The binder covered a patch made mostly of one helix, with a strand beside it and the end of another helix running into a loop. The target is a polymerase beta nucleotidyltransferase domain-containing protein from the Patescibacteria group, possibly just one domain of it, and the binder is a nanobody. All structures were predicted, and every effect described here rests on a model's rating of the interface, not on measurement.

Target sequence: MSKLEKAFNLLTPKLSEAERAERMAIAVSVAQGLVNDPEWSGWITGIYVFGSTVKGKARKGSDIDLAIRTKQDFFFGMDFSFNHHRLSEDIEAAKAQLGINPKLKINPQIVAESWLANPDGQNNAEFLKELLETGILIYEK

Starting nanobody: QVQLQESGGGLVQAGGSLRLSCAASGNPFLLRVMGWYRQAPGKEREFVAAIIIERYTMYADSVKGRFTISRDNAKNTVYLQMNSLKPEDTAVYYCASIRWDYWGQGTQVTVSS

In silico complex, binder last:
């Protein structure tokens, strides 16, 4: 291992399994806050954790990635960017209420049920397939 | 609130097996992510295993392949099956509700050589 690779590994350590378990517990707590909120409870049908947290590659600075599964009709009736922004604001409020470090970023990704039912028909097919294969479902309606 | 009660500890020879149980009661929201930790005399408490929701499991490297965490949601009970036990597994084992700082009182596991 080169000097540069060794120095890099010392500066950006992977999360321990204990730290990953705590991140999963944080994700579960935030998900419950979202689905108990009347604004979201009517159209969220599931929530996954995905990305580096579930693949064991997360480092101290890594985000927690959530995929929010929603009813298809919700997207056709509302602005996607507006709903993503509102969802992100509510996640930050849930973090504050739960005493979660504000520097720990939790990134929502909205996915329609119909996309997961037919991933090959979507522009993001590879992401959807990976979500179905490796994502951890932490809430289902 | 949550109550956690461990059982199943004891004395066992190296190479043997034990199964620990953690009976849980209380707010089910606080019981969705459960784990086992252990503490040997003079050492800090260390992570052993976790189970998230129903079946997603995580293990400390030192126990991977030898220990299995599981749960029975109908009984609100979390299990730790410990196989191929070594003297270095000797510790008090604690059940925990991860993140929420609820702990059982612990059960002693002693592995003799």
């Amino acid at each position: 291992m080169s000097k540069l690779e060794k120095a890099f590994n010392l500066l950006t350590p992977k999360l321990s399994e204990a730290e990953r378990a705590e991140r999963m517990a944080i994700a579960v707590s935030v998900a419950q806050g979202l689905v108990n909120d009347p604004e979201w409870s009517g159209w969220i049908t599931g929530i996954y954790v995905f990305g580096s947290t579930v693949k064991g590659k997360a480092r101290k600075g890594s985000d927690i990635d959530l995929a929010i599964r929603t009813k298809q009709d919700f997207f056709f009736g509302m602005d996607f960017s507006f709903n993503h922004h509102r969802l992100s604001e509510d996640i930050e409020a849930a973090k504050a209420q739960l005493g979660i470090n504000p520097k720990l970023k939790i990134n929502p990704q909205i996915v329609a049920e119909s996309w997961l039912a037919n991933p090959d028909g979507q522009n993001n097919a590879e992401f959807l397939k990976e979500l179905l294969e490796t994502g951890i479902l932490i809430y289902e309606k | 609130q949550v109550q956690l009660q461990e059982s199943g500890g004891g004395l066992v020879q190296a190479g043997g097996s034990l199964r620990l149980s953690c009976a849980a009661s209380g707010n089910p929201f606080l019981l969705r992510v459960m784990g086992w930790y252990r503490q040997a005399p003079g050492k800090e408490r260390e992570f052993v295993a976790a189970i998230i929701i129903e079946r997603y499991t995580m293990y400390a490297d030192s126990v991977k392949g030898r220990f299995t965490i599981s749960r029975d949601n109908a009984k609100n009970t979390v299990y730790l099956q410990m196989n191929s036990l070594k003297p270095e597994d000797t510790a008090v084992y604690y059940c925990a509700s991860i993140r929420w700082d609820y702990w059982g009182q612990g059960t002693q596991v002693t592995v003799s050589s």

Numbering runs sequentially along each chain and follows no antibody scheme. Edits are always in the binder, and the baseline is the best design up to that point, initially the starting nanobody.

Design 1 was F29N/M58F/Y59K. In CDR1, F29 had rested on target Q32; in CDR2, M58 had lain against target E17, R20 and A21, while Y59 grazed E17. The design scored below the baseline. F58 added target M24 and K59 still grazed E17, but N29 found no steady partner and binder I98 lost target A21. Those losses may have outweighed the ring's wider reach.

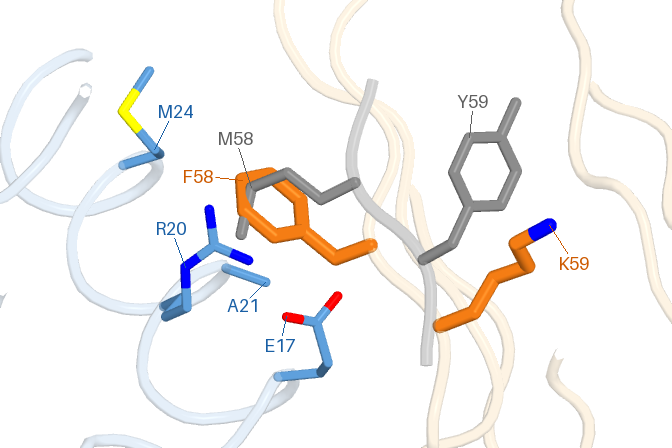
M58F and Y59K near target E17, R20, A21 and M24, with old side chains gray, new ones orange and target residues blue. The close-ups each come from a single predicted structure, whose polar contacts are dashed; a bond that most other predictions lack is treated as absent in the text.

Design 2, F29I/I53T/R99A, replaced the ring on target Q32, a CDR2 isoleucine on target V28, and a CDR3 arginine. That arginine had touched target A25, formed a salt bridge with E22 and hydrogen-bonded to the backbone of L98. The modelled interaction got stronger, and this became the baseline. I29 only brushed target S29, T53 moved to I138, and A99 stayed against E22. Binder Y56, I98 and W100 gained target M24, E22 and I100 respectively, though R32 loosened from V28. Smaller side chains may have let the loops settle better, but no single edit can be credited.

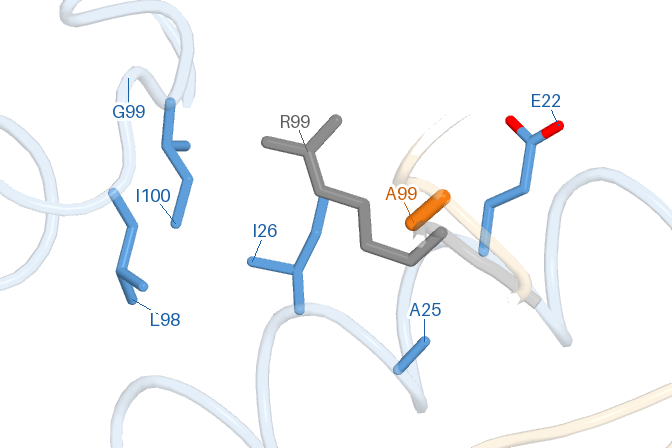
R99A among target E22, A25, I26, L98 and I100.

Design 3 made the single edit R32L, where the CDR1 arginine had only skimmed target V28 and Q32. It came in below the baseline. L32 did sit against V28, but binder T53 lost target I138, so a local nonpolar gain seems to have had a cost elsewhere in this setting.

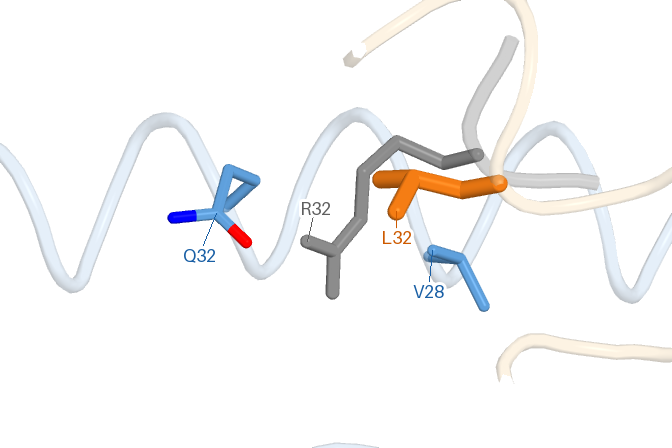
R32L beside target V28 and Q32.

Design 4 combined I29F/R32S/Y56A. I29 and R32 had made only light contacts, whereas Y56 in CDR2 had hydrogen-bonded to target R20 and leaned on M24 and I136. The modelled interaction weakened. F29 reached target S29, Q32 and L98, and S32 hydrogen-bonded to Q32, but A56 barely reached I136. Losing the tyrosine's ring and hydroxyl was the likeliest cost.

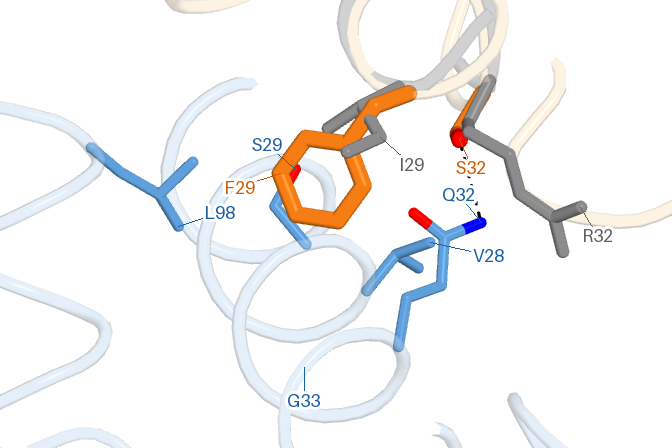
I29F and R32S near target V28, S29, Q32 and L98.

Design 5, I29F/R32L/I98P, changed the same two CDR1 residues along with I98 in CDR3, which had covered target A21, E22 and A25. It scored far below the baseline. The model could not place the binder reliably, so contacts offer no explanation, although proline could have distorted CDR3.

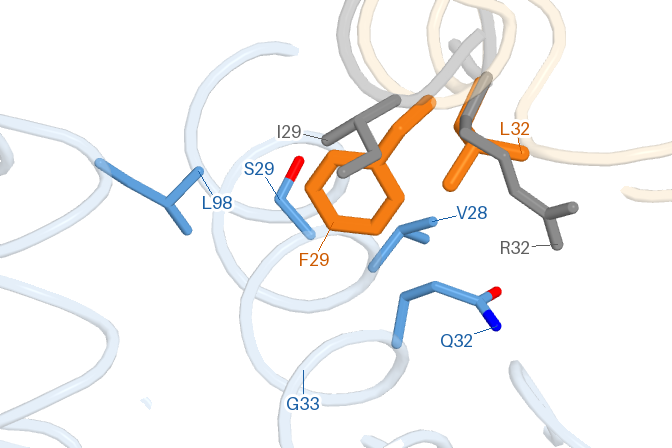
I29F and R32L, overlaid on the earlier design's pose, near target V28, S29 and Q32.

Design 6 was I29N/Y56F/M58D. I29 had brushed target S29, Y56 had bridged R20, M24 and I136, and M58 had touched E17, R20 and A21. The modelled interaction became much weaker, again with no trustworthy pose. Removing the hydroxyl and putting a negative charge near target E17 are both plausible causes.

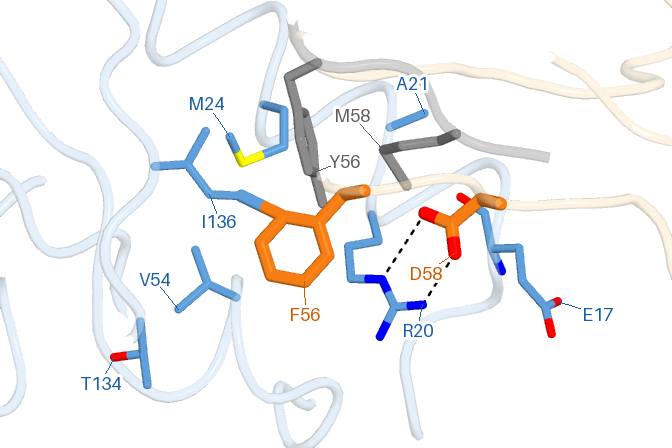
M58D and Y56F near target E17, R20, M24 and I136.

Design 7 tested V33A alone, at a CDR1 valine that had pressed on target A25 and V28. It scored above the baseline and replaced it. A33 kept only A25, but binder I29 now lay against target S29 with a backbone hydrogen bond, and R32 regained V28. Removing two methyl groups probably let CDR1 sit closer to the helix.

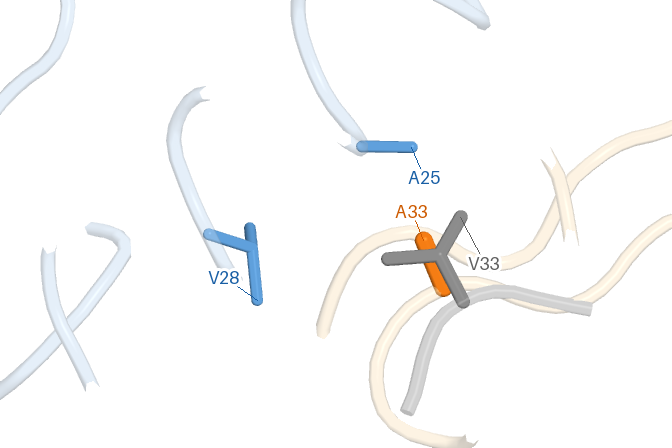
V33A facing target A25 and V28.

Design 8 carried I29S/R32S/I52Y. I29 had held target S29 and Q32, R32 had touched V28 and hydrogen-bonded to Q32, and I52 in CDR2 had rested on M24. The result fell far below the baseline. Y52 spread over target A21, M24, A25 and V28, hydrogen-bonding to the A21 backbone, and S32 kept a bond to Q32. However, the serine at binder position 29 had no steady contact, Y56 lost its bond to target R20, and binder D61, while gaining a backbone hydrogen bond to target E17, came close to its like charge. The bulky ring may have shifted the binder.

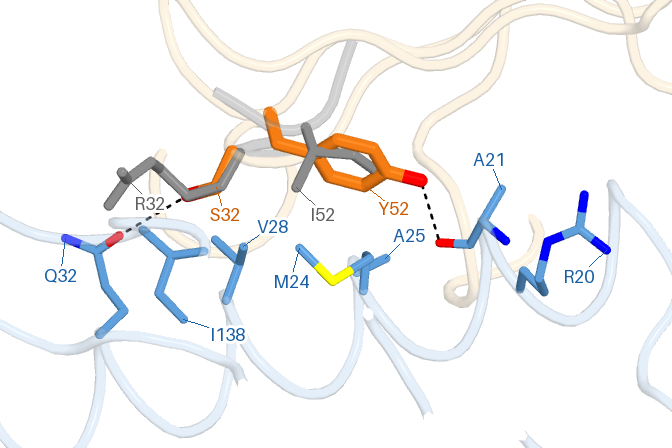
I52Y and R32S along target A21, M24, A25, V28 and Q32.

Design 9 was R32L/W100F/D101N. R32 had engaged target V28 and Q32. In CDR3, W100 had contacted target I26, S29, L98 and I100, hydrogen-bonding to S29, while D101 had no steady partner. The modelled interaction strengthened, and all three edits were carried forward. L32 lay on V28 and Q32, F100 kept S29, L98 and I100, and N101 stayed clear of the target. Nonpolar packing apparently sufficed without the two hydrogen bonds. Since R32L alone had scored lower earlier, either A33 changed its setting or the CDR3 edits supplied the gain.

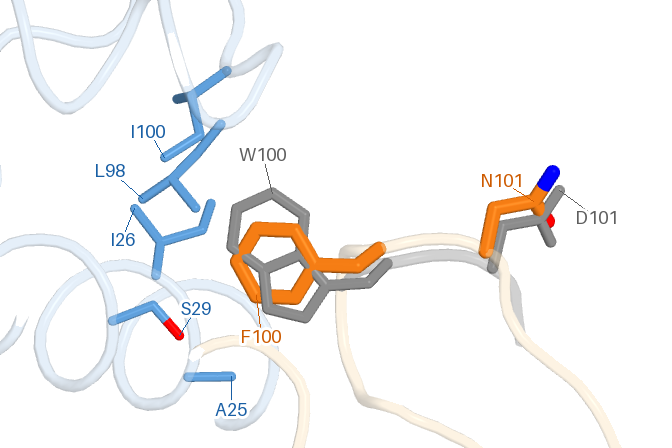
W100F and D101N near target I26, S29, L98 and I100.

Design 10, L32F/I52W/I98H, put rings in place of aliphatic side chains that had touched target V28 and Q32, M24, and E22 and A25, respectively. It scored far below the baseline and gave no dependable pose. Crowding against the helix is a reasonable guess.

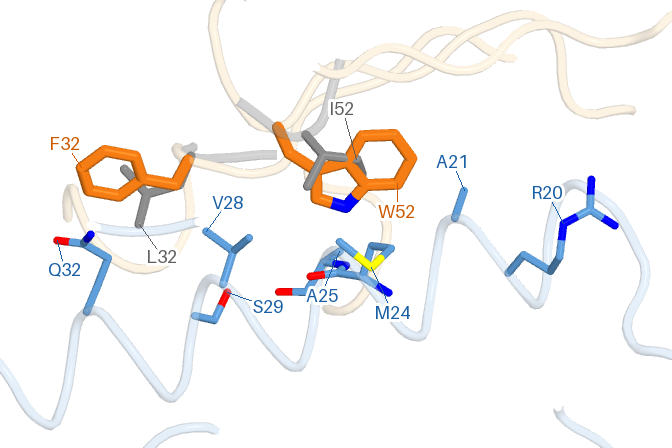
I52W and L32F near target M24, A25, V28 and Q32.

Design 11 made I29F/L32P/I98T. I29 had sat on target S29 and Q32, L32 on V28 and Q32, and I98 on E22 and A25. A much weaker modelled interaction followed. F29 moved to target Q32 and N36 without the backbone hydrogen bond, P32 touched V28 and S29, and T98 touched A21 and A25. Both T98 and binder A99 were now off E22, suggesting that the two loops had slipped.

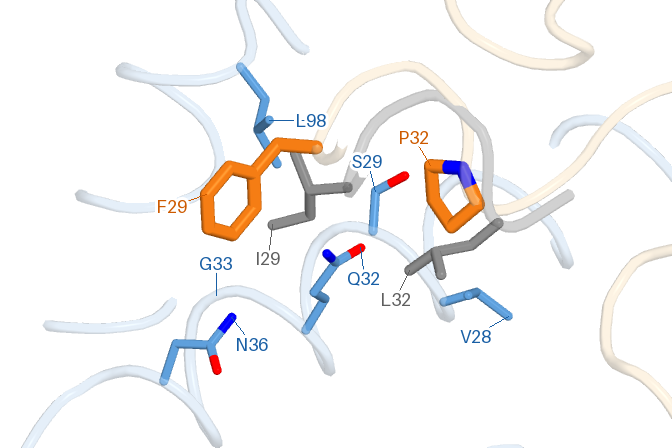
I29F and L32P near target V28, S29, Q32 and N36.

Design 12 was T53D/Y56R/F100L. T53 had touched target I138, Y56 had held R20, M24 and I136, and F100 had covered S29, L98 and I100. It landed far below the baseline. D53 lost steady contact, R56 turned to target I138 and the L137 backbone, and L100 reached only G99. Binder D61 again approached target E17. Charged residues probably suited the nonpolar strand poorly, and leucine did not reproduce the ring's coverage.

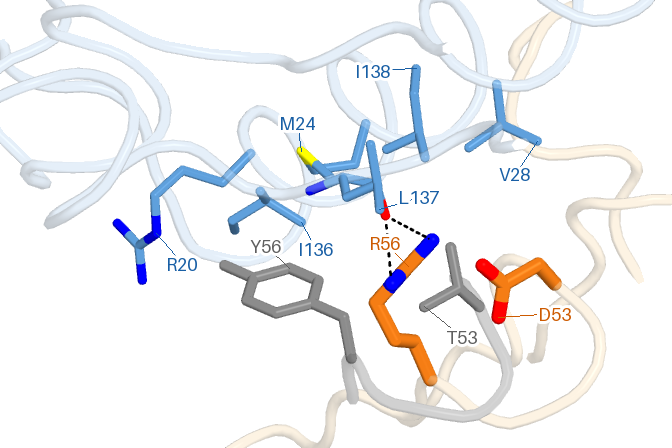
Y56R and T53D near target R20, M24, I136, L137 and I138.

Design 13, L32V/A99N/F100M, altered the leucine on target V28 and Q32, the alanine on E22 and I26, and the ring on S29, L98 and I100. The modelled interaction was far weaker. V32 kept only V28, N99 lay on A25 and I26, and M100 just grazed S29 and L98. Binder I29 also lost its contacts, so this end of the interface seemed to have loosened.

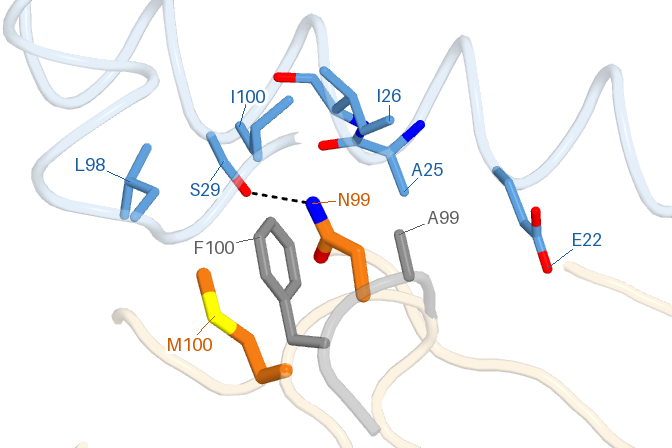
A99N and F100M near target E22, A25, I26, S29 and L98.

Design 14 combined L30A/L32M/Y56L. L30 in CDR1 had skimmed target L98, L32 had lain on V28 and Q32, and Y56 had spanned R20, M24 and I136. The score dropped far below the baseline. Neither A30 nor M32 held a steady contact, binder I29 came away, and L56 only brushed M24 and I136. Both edges of the site apparently suffered.

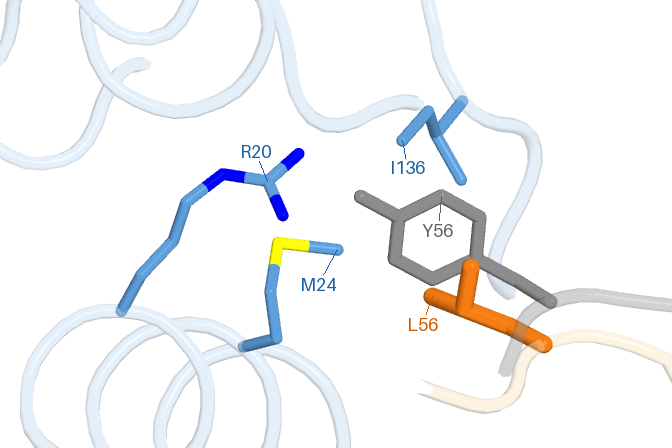
Y56L beside target R20, M24 and I136.

Design 15 was I29L/L32F/Y56R, replacing the CDR1 pair on target V28, S29 and Q32 and the tyrosine bonded to R20. The modelled interaction weakened sharply. L29 kept the backbone hydrogen bond and touched target Q32, G33 and L98, and F32 retained V28 and Q32. R56 kept only I136, however, and binder T53 lost I138. The damage thus appeared to lie in CDR2, where arginine might be repelled by target R20.

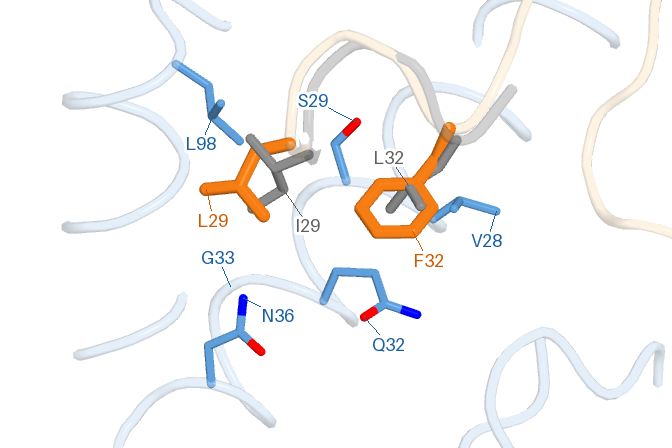
I29L and L32F near target V28, S29, Q32, G33 and L98.

Design 16 made only M58G, removing a side chain that had lain on target R20 and A21. It scored far below the baseline. G58 barely reached target E17, and the neighbors rearranged: binder I52 and T53 met V28, R55 met L137, T53 left I138, and A99 left E22. Methionine probably both filled space and steadied CDR2, which flexible glycine could not do.

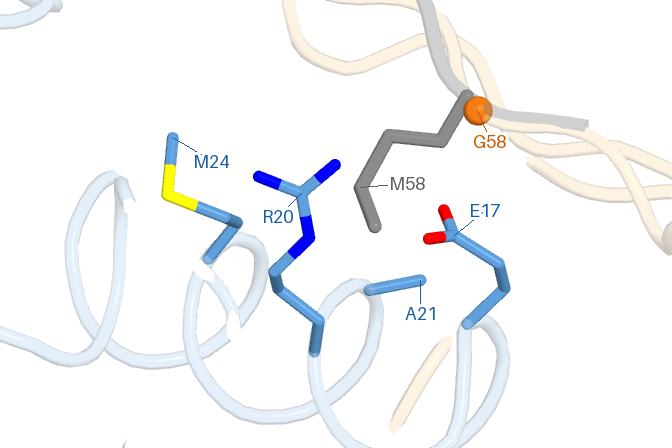
M58G near target E17, R20, A21 and M24.

The best overall was design 9, carrying F29I/R32L/V33A/I53T/R99A/W100F/D101N. It scored far above the starting nanobody, with a confidently predicted interface.

Final nanobody: QVQLQESGGGLVQAGGSLRLSCAASGNPILLLAMGWYRQAPGKEREFVAAIITERYTMYADSVKGRFTISRDNAKNTVYLQMNSLKPEDTAVYYCASIAFNYWGQGTQVTVSS

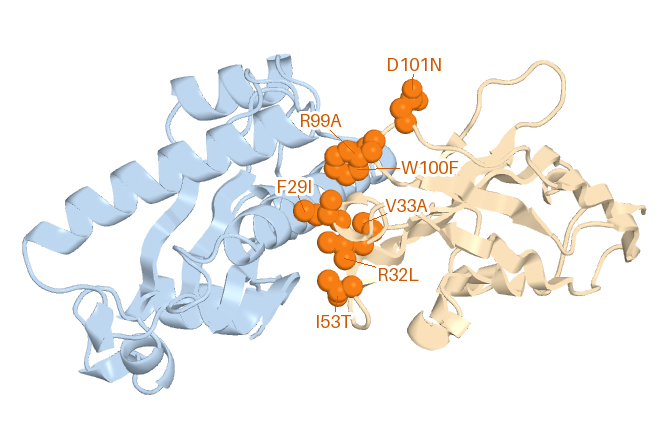
The final complex, with the target pale blue, the binder pale orange and side chains that differ from the start as orange spheres.

The predictions favored a close, mostly nonpolar fit along the target helix from E17 to Q32. The clearest evidence came from single edits: small alanine at binder position 33, facing target A25, and methionine rather than glycine at 58, over R20 and A21. Framework F47, never edited, covered target E17, A18 and A21.

The remaining preferences came from combined edits and are less certain. Near the helix, the predictions favored aliphatic binder residues I29, L32, I52 and I98, with a small A99 by target E22 and I26. At the edges, they favored binder Y56 reaching target R20, M24 and I136, compact T53 on I138, and an aromatic ring at binder position 100 against target S29, L98 and I100. Lower-scoring designs suggested avoiding large rings at 52, proline at 32 or 98, charges at 53 or 56, and acidic groups near target E17. Extra contacts at one position were a poor guide when neighboring residues lost theirs.